The target is a pentapeptide repeat-containing protein.

Target sequence: MNSILPINRPLADPSDLNALAFENVDIILYELFAAASRQGQGLIQGRAFTGCRFQGPAIILASSGVTFTDTNFGDSRGGIKNLLMRPLGDKAVGTIPMRDCQFIGCEFYGVGFTGPDEFLDQVSTLTNTPKA

Starting minibinder sequence: SEEERYRKEFLEFFKEQSIKYLERLLKKFGKDPKARKALEDLIFEVKAVKEVTDEAIKLILDKQKEIVLSLLQ

Here is the predicted structure of the unmutated complex.
């Protein structure tokens, strides 16, 4: 499957989508979620991502324990707030739920974010981290 | 407003990415007539969206999620 990620390094597929830690791999978010679903899980939980690139299209519903460090959220066209999606009445509609996940030095392409007001407020104050 | 313009551009980009992803799935799974029908129908529906709002994108992604989970199981 051809990647649509902005490429500044060779593509790398993860060896196991059910791993607890991922380093320097390229991940299609729906494939990560489908792997969790095959294990009987309704969310992506307890994962650490370092130097990973994520491909949408997807909306991440961040519940608790989701953190970002040195992370490029992709083209926000005027601010990270443009990546934040307002929940409809049913907050699960069209989203990939996540909890207790850390993103360190990661990039996102075609990914929106939603979550509790506290999460949205915190993320709205971040600046997009440039990538070399 | 300039902020509304940027938001609209982002949502249009998101719609375009959905179409591209669904077309790749169609290429991969399109030999199965049931999968082909479902993917072609959703691609047509997405292309027909006139106003790309947050609500429209969430509904598109919900339908995409259902299909993807079915195909990748």
């Amino acid at each position: 499957m051809n990647s649509i990620l902005p490429i500044n390094r060779p593509l790398a597929d993860p060896s196991d989508l059910n791993a607890l830690a991922f380093e320097n791999v390229d991940i299609i978010l729906y494939e990560l979620f489908a792997a969790a679903s095959r294990q009987g899980q309704g969310l992506i939980q307890g994962r650490a991502f370092t130097g990973c690139r994520f491909q949408g299209p997807a909306i991440i519903l961040a519940s608790s324990g989701v953190t970002f460090t040195d992370t490029n959220f992709g083209d926000s066209r005027g601010g990270i707030k443009n990546l934040l999606m307002r929940p409809l009445g049913d907050k699960a509609v069209g989203t990939i739920p996540m909890r207790d996940c850390q993103f360190i030095g990661c990039e996102f392409y075609g990914v929106g974010f939603t979550g509790p007001d506290e999460f949205l407020d915190q993320v709205s104050t971040l600046t997009n981290t440039p990538k070399a | 407003s300039e902020e509304e313009r940027y938001r609209k551009e982002f949502l249009e980009f998101f719609k375009e990415q959905s179409i591209k992803y669904l077309e790749r799935l169609l290429k991969k799974f399109g030999k199965d007539p049931k999968a082909r029908k479902a993917l072609e129908d959703l691609i047509f529906e997405v292309k027909a969206v006139k106003e790309v709002t947050d609500e429209a994108i969430k509904l598109i992604l919900d339908k995409q999620k259902e299909i993807v989970l079915s195909l990748l199981q």

All structures and binding outcomes here are computed predictions, with no measurements behind them.

## Lys58 to Phe

The binder's Lys58, in helix 3, hydrogen-bonds to the backbone of target Arg86 and rests against Leu88. Does substituting Phe leave binding unchanged?

No, predicted binding goes up, and this variant becomes the current lead. The ring settles among target Ile59, Met85, Arg86, Pro87, Ala92, Val93 and Thr95. This largely nonpolar patch probably suits an aromatic ring better than a charged chain.

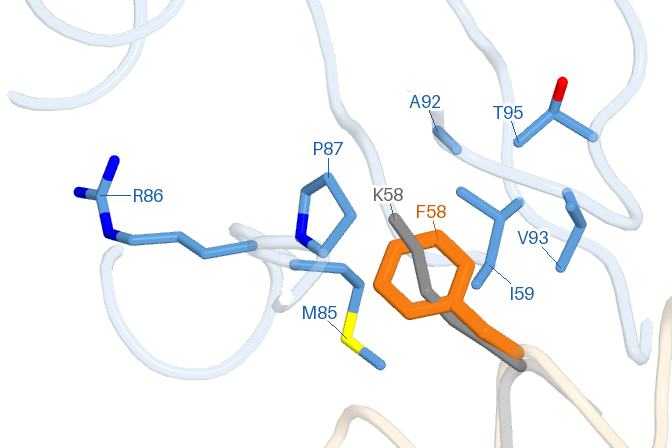
Lys58 to Phe, with the old side chain gray, the new one orange, and target residues including Ile59, Met85 and Pro87 blue. Only one of the repeated predictions is pictured each time, with dashes for its possible hydrogen bonds; the discussion ignores those that don't recur across predictions.

## Leu61 to Ala

One turn along, binder Leu61 touches target Ala58, Ile59 and Gly94. How does shortening it to Ala change binding?

It boosts predicted binding, and the substitution is kept. Ala still meets target Ile59 and Gly94, while binder Glu9 gains a salt bridge to target Arg77 and binder Phe10 reaches target Val111 and Gly112. A methyl group may fit this spot well enough to let helix 1 seat better.

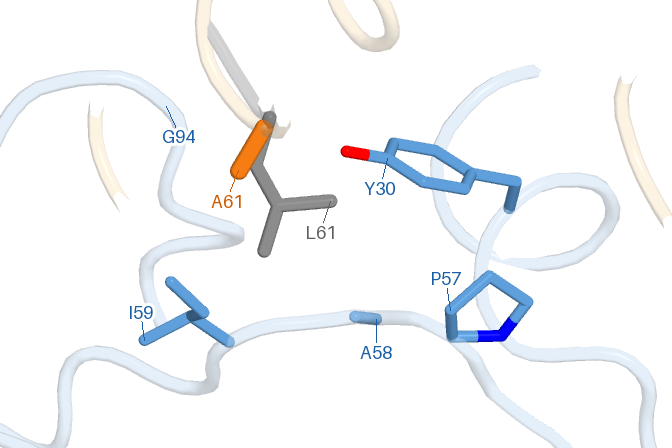
Leu61 to Ala, beside target Ala58, Ile59 and Gly94.

## Phe14 to Tyr

In helix 1, binder Phe14 lies against target Pro57, Ala58 and Ile59. How does a Tyr variant compare with the current lead?

It matches the lead closely in predicted affinity and is not kept. Tyr preserves those contacts and adds a hydrogen bond to the backbone of target Ala58, which may only repay the cost of taking its hydroxyl out of water.

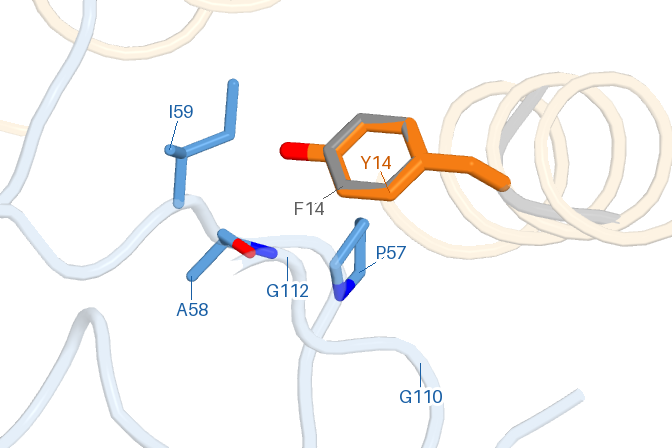
Phe14 to Tyr, with target Pro57, Ala58 and Ile59.

## Arg7 to Leu

Binder Arg7, in helix 1, hydrogen-bonds to the target backbone at Lys81, Asn82 and Leu84. Would Leu be worth keeping here?

Not especially; predicted binding barely changes, so Arg stays. Leu only grazes target Asn82 and Leu84. New packing elsewhere, including binder Leu11 against target Met85, may offset the lost bonds.

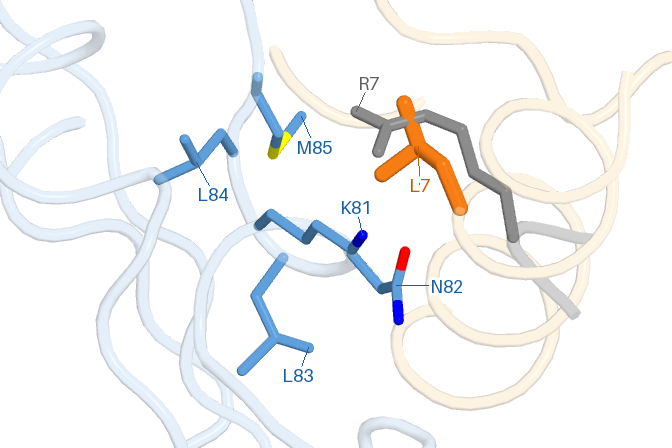
Arg7 to Leu, near target Lys81, Asn82 and Leu84.

## Phe14 to Val

The ring of binder Phe14 covers target Pro57, Ala58 and Ile59. Is binding the same with Val in its place?

No, computed binding goes down, and Phe stays. Val makes only glancing contact with target Pro57 and Gly110. Although binder Ser18 now touches that proline, the position seems to need the reach of a ring.

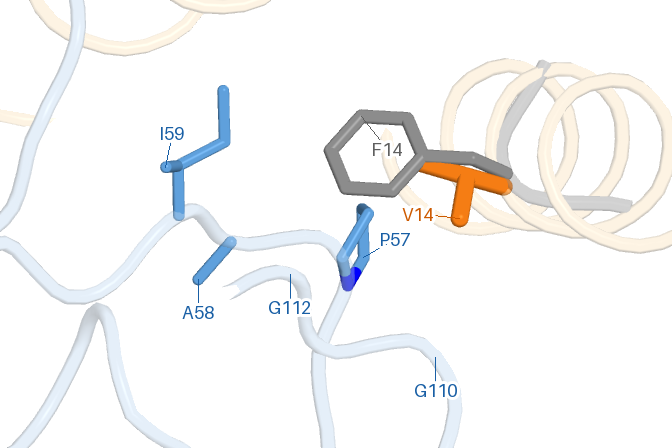
Phe14 to Val, with target Pro57, Ala58, Ile59 and Gly110.

## Gln73 to Val

The binder's terminal Gln73 just brushes target Ser37 and Arg38. What does Val do to binding?

It leaves predicted binding about as it is, and the current lead stands. Val sits against target Ala34, Ser37 and Arg38, but a chain end may be too mobile for that packing to count.

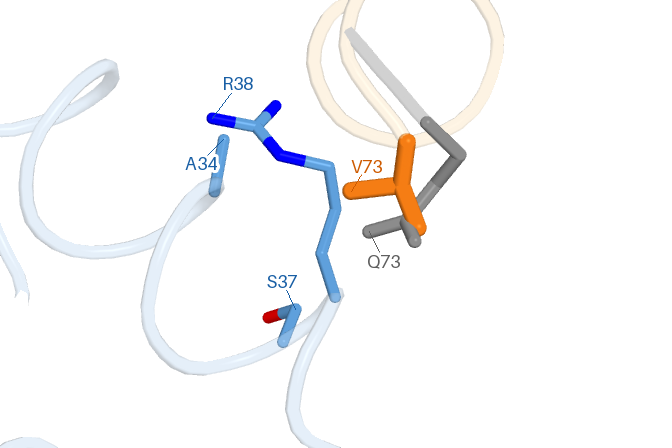
Gln73 to Val, beside target Ala34, Ser37 and Arg38.

## Ala61 to Gly

Binder Ala61 fits against target Ile59 and Gly94. How does a Gly variant measure up to the current lead?

It falls short in predicted affinity, so Ala remains. Gly scarcely reaches target Tyr30 and Gly94 and loses Ile59. Removing the methyl probably leaves a gap, and glycine also tends to destabilize helices.

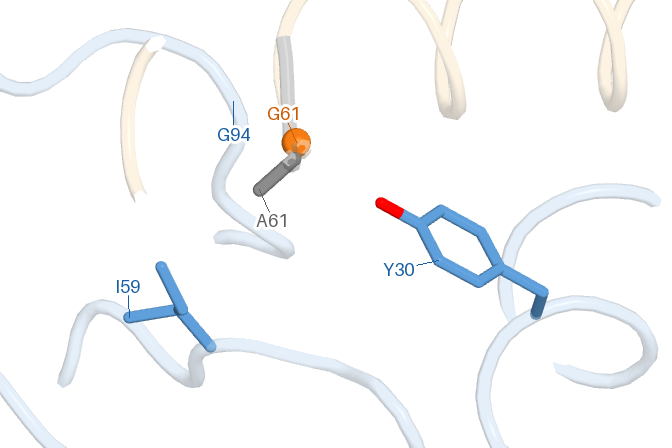
Ala61 to Gly, with target Tyr30, Ile59 and Gly94.

## Phe58 to Leu

Binder Phe58 nestles among target Ile59, Met85, Arg86, Pro87, Ala92 and Val93. Would Leu be worth adopting?

No, modelled binding declines, and Phe is retained. Leu keeps target Ile59 and Met85 and picks up Leu88, but loses the rest. Being nonpolar appears insufficient without the breadth to fill this patch.

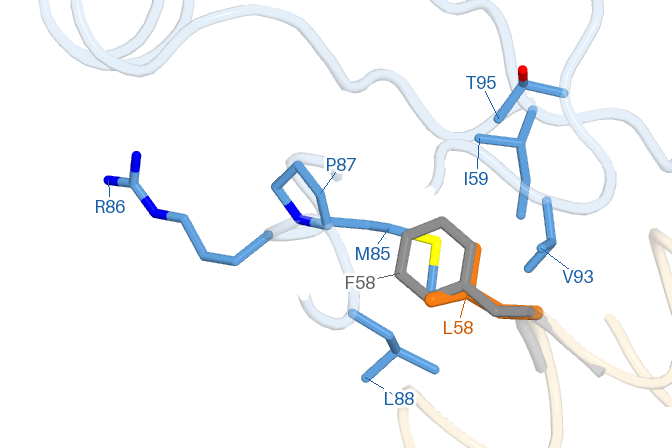
Phe58 to Leu, among target Ile59, Met85, Pro87 and Leu88.

## Gln64 to Phe

In helix 3, binder Gln64 leans on target Tyr30 and hydrogen-bonds to the backbone of Pro57. Does Phe leave binding unchanged?

Yes, the prediction is essentially unchanged, and Gln stays. Phe contacts both target residues, so nonpolar packing plausibly makes up for the missing hydrogen bond.

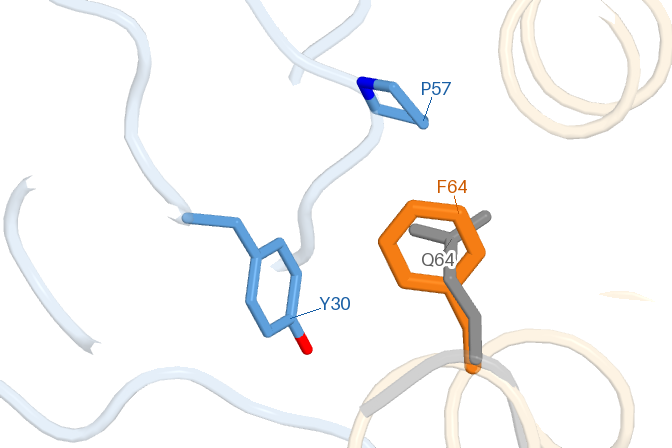
Gln64 to Phe, beside target Tyr30 and Pro57.

## Tyr6 to Trp

Early in helix 1, binder Tyr6 rests on a target loop at Arg77 and Gly78. How does Trp affect binding?

Computed binding stays much the same, and the substitution is set aside. The larger ring touches the same residues, suggesting that its extra surface finds little use.

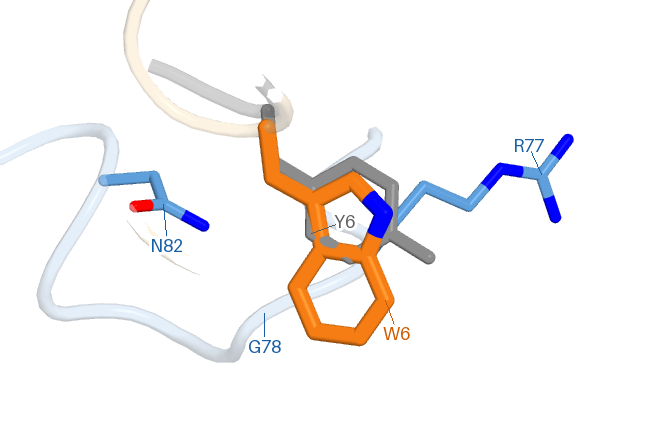
Tyr6 to Trp, near target Arg77, Gly78 and Asn82.

## Ala61 to Lys

Binder Ala61 sits against target Ile59 and Gly94. Where does a Lys variant stand relative to the current lead?

It falls far short in predicted affinity and is dropped. Lys touches target Pro57, Ile59 and Gly94, but binder Phe10 loses target Val111 and Gly112, and binder Tyr6 loses target Gly78. A long, charged chain in this tight, nonpolar spot probably disturbs the seating of helix 1.

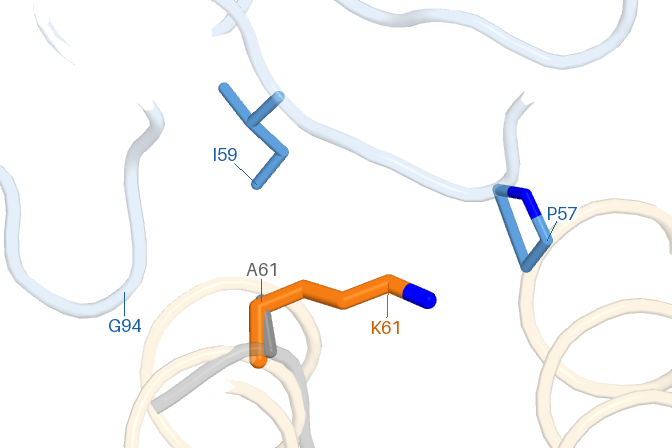
Ala61 to Lys, with target Pro57, Ile59 and Gly94.

## Glu55 to Arg

Binder Glu55, in helix 3, touches target Leu88. Is reversing its charge with Arg worthwhile?

Not particularly; expected binding hardly moves, and Glu stays. Arg meets the same leucine, so charge seems to matter little here. Binder Glu3 also loses its salt bridge to target Lys81, with no evident net cost.

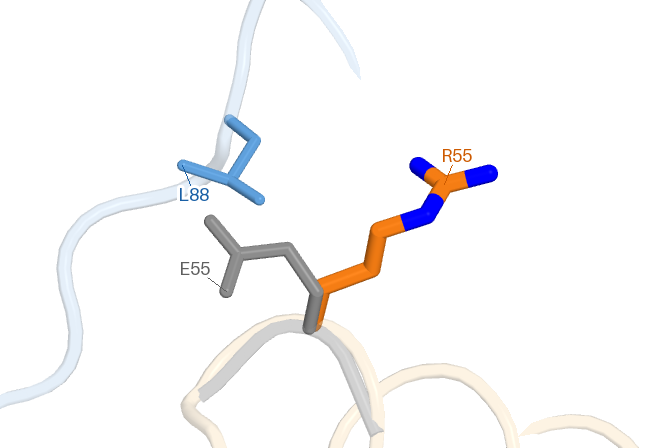
Glu55 to Arg, beside target Leu88.

## Glu55 to Tyr

Does binding hold steady if binder Glu55, lying against target Leu88, becomes Tyr instead?

Yes, predicted binding is about the same, and the current lead stands. Tyr also touches target Leu88, and binder Phe10 gains target Gly110. Position 55 probably lies at the rim, where quite different side chains can serve.

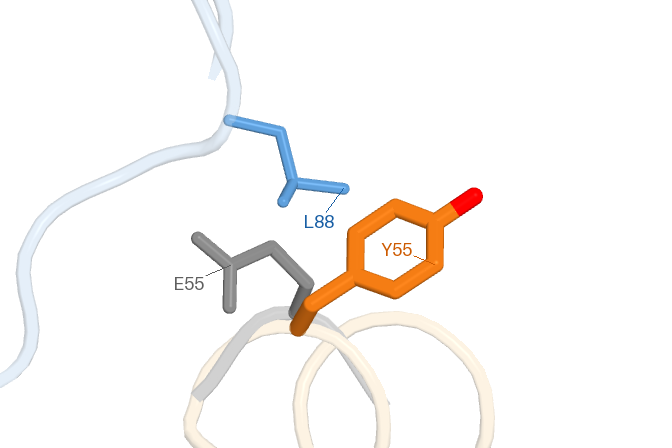
Glu55 to Tyr, beside target Leu88.

## Tyr21 to Val

Late in helix 1, binder Tyr21 contacts target Tyr30 and Pro57. What happens to binding with Val?

Predicted binding erodes sharply, so Tyr remains. Val keeps target Pro57 but loses Tyr30, and binder Gln64 loses its hydrogen bond to that proline's backbone. The ring likely both covers the target and supports neighboring contacts.

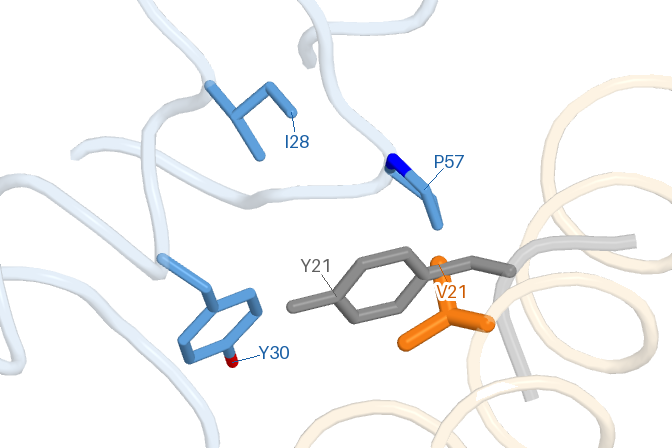
Tyr21 to Val, with target Ile28, Tyr30 and Pro57.

## Arg7 to His

Binder Arg7 forms hydrogen bonds with the backbone of target Lys81, Asn82 and Leu84. How does a His variant fare against the current lead?

It outperforms the lead in predicted affinity and replaces it. His lies against target Asn82 and hydrogen-bonds to its backbone. Binder Tyr6 shifts from target Gly78 to Asn82, and binder Asp62 meets target Gly94. A compact ring that both packs and bonds may suit this site better than flexible Arg or nonpolar Leu.

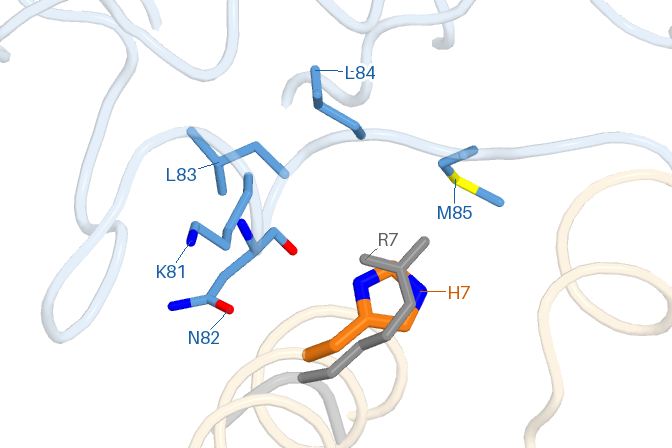
Arg7 to His, near target Lys81, Asn82 and Leu84.

## Glu3 to Gln

Near the start of helix 1, binder Glu3 touches target Lys81 and forms a salt bridge with it. Would neutral Gln be worth keeping?

Not especially; modelled binding barely differs, so Glu stays. Gln still touches the lysine and hydrogen-bonds to its backbone, apparently an even trade.

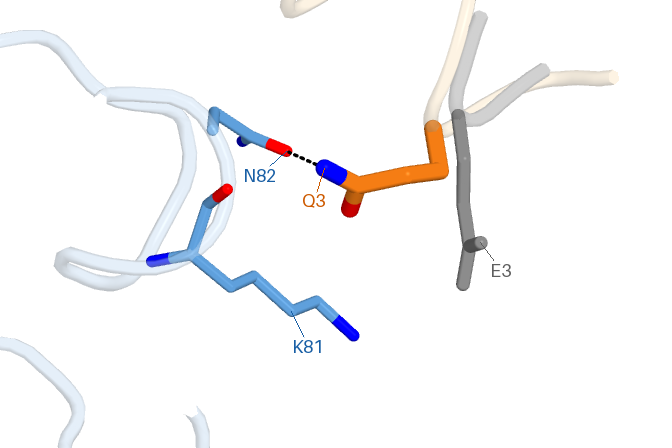
Glu3 to Gln, beside target Lys81 and Asn82.

## What the target wants

The best design carries Lys58 to Phe, Leu61 to Ala and Arg7 to His, and is predicted to bind far better than the starting design.

Its sequence: SEEERYHKEFLEFFKEQSIKYLERLLKKFGKDPKARKALEDLIFEVKAVKEVTDEAIFLIADKQKEIVLSLLQ

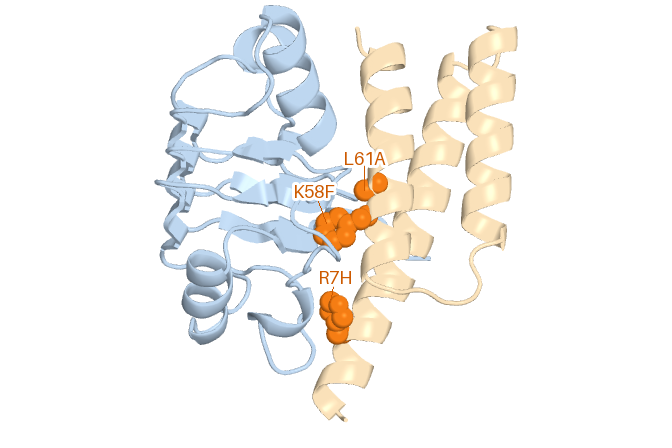
The whole final complex, with the target pale blue, the binder pale orange, and side chains that differ from the start as orange spheres.

On binder helix 3, the predictions favor a broad aromatic ring at position 58, facing target Ile59, Met85 and Pro87, over either Lys or Leu. At position 61 they favor a small methyl group: Leu seems too large, Gly too small, and Lys is especially costly.

On helix 1, they favor Phe or Tyr at position 14, over target Pro57 to Ile59, Tyr at 21 against target Tyr30, and His at 7 beside target Asn82. Binder Phe10, Phe13, Lys65, Val68, Leu69 and Leu72 also line the modelled interface, though no variant tests them.

The substitutions tried at binder positions 3, 6, 55, 64 and 73 make little predicted difference. What the predictions warn against is shrinking the rings at 14, 21 and 58, or placing bulk and charge at 61.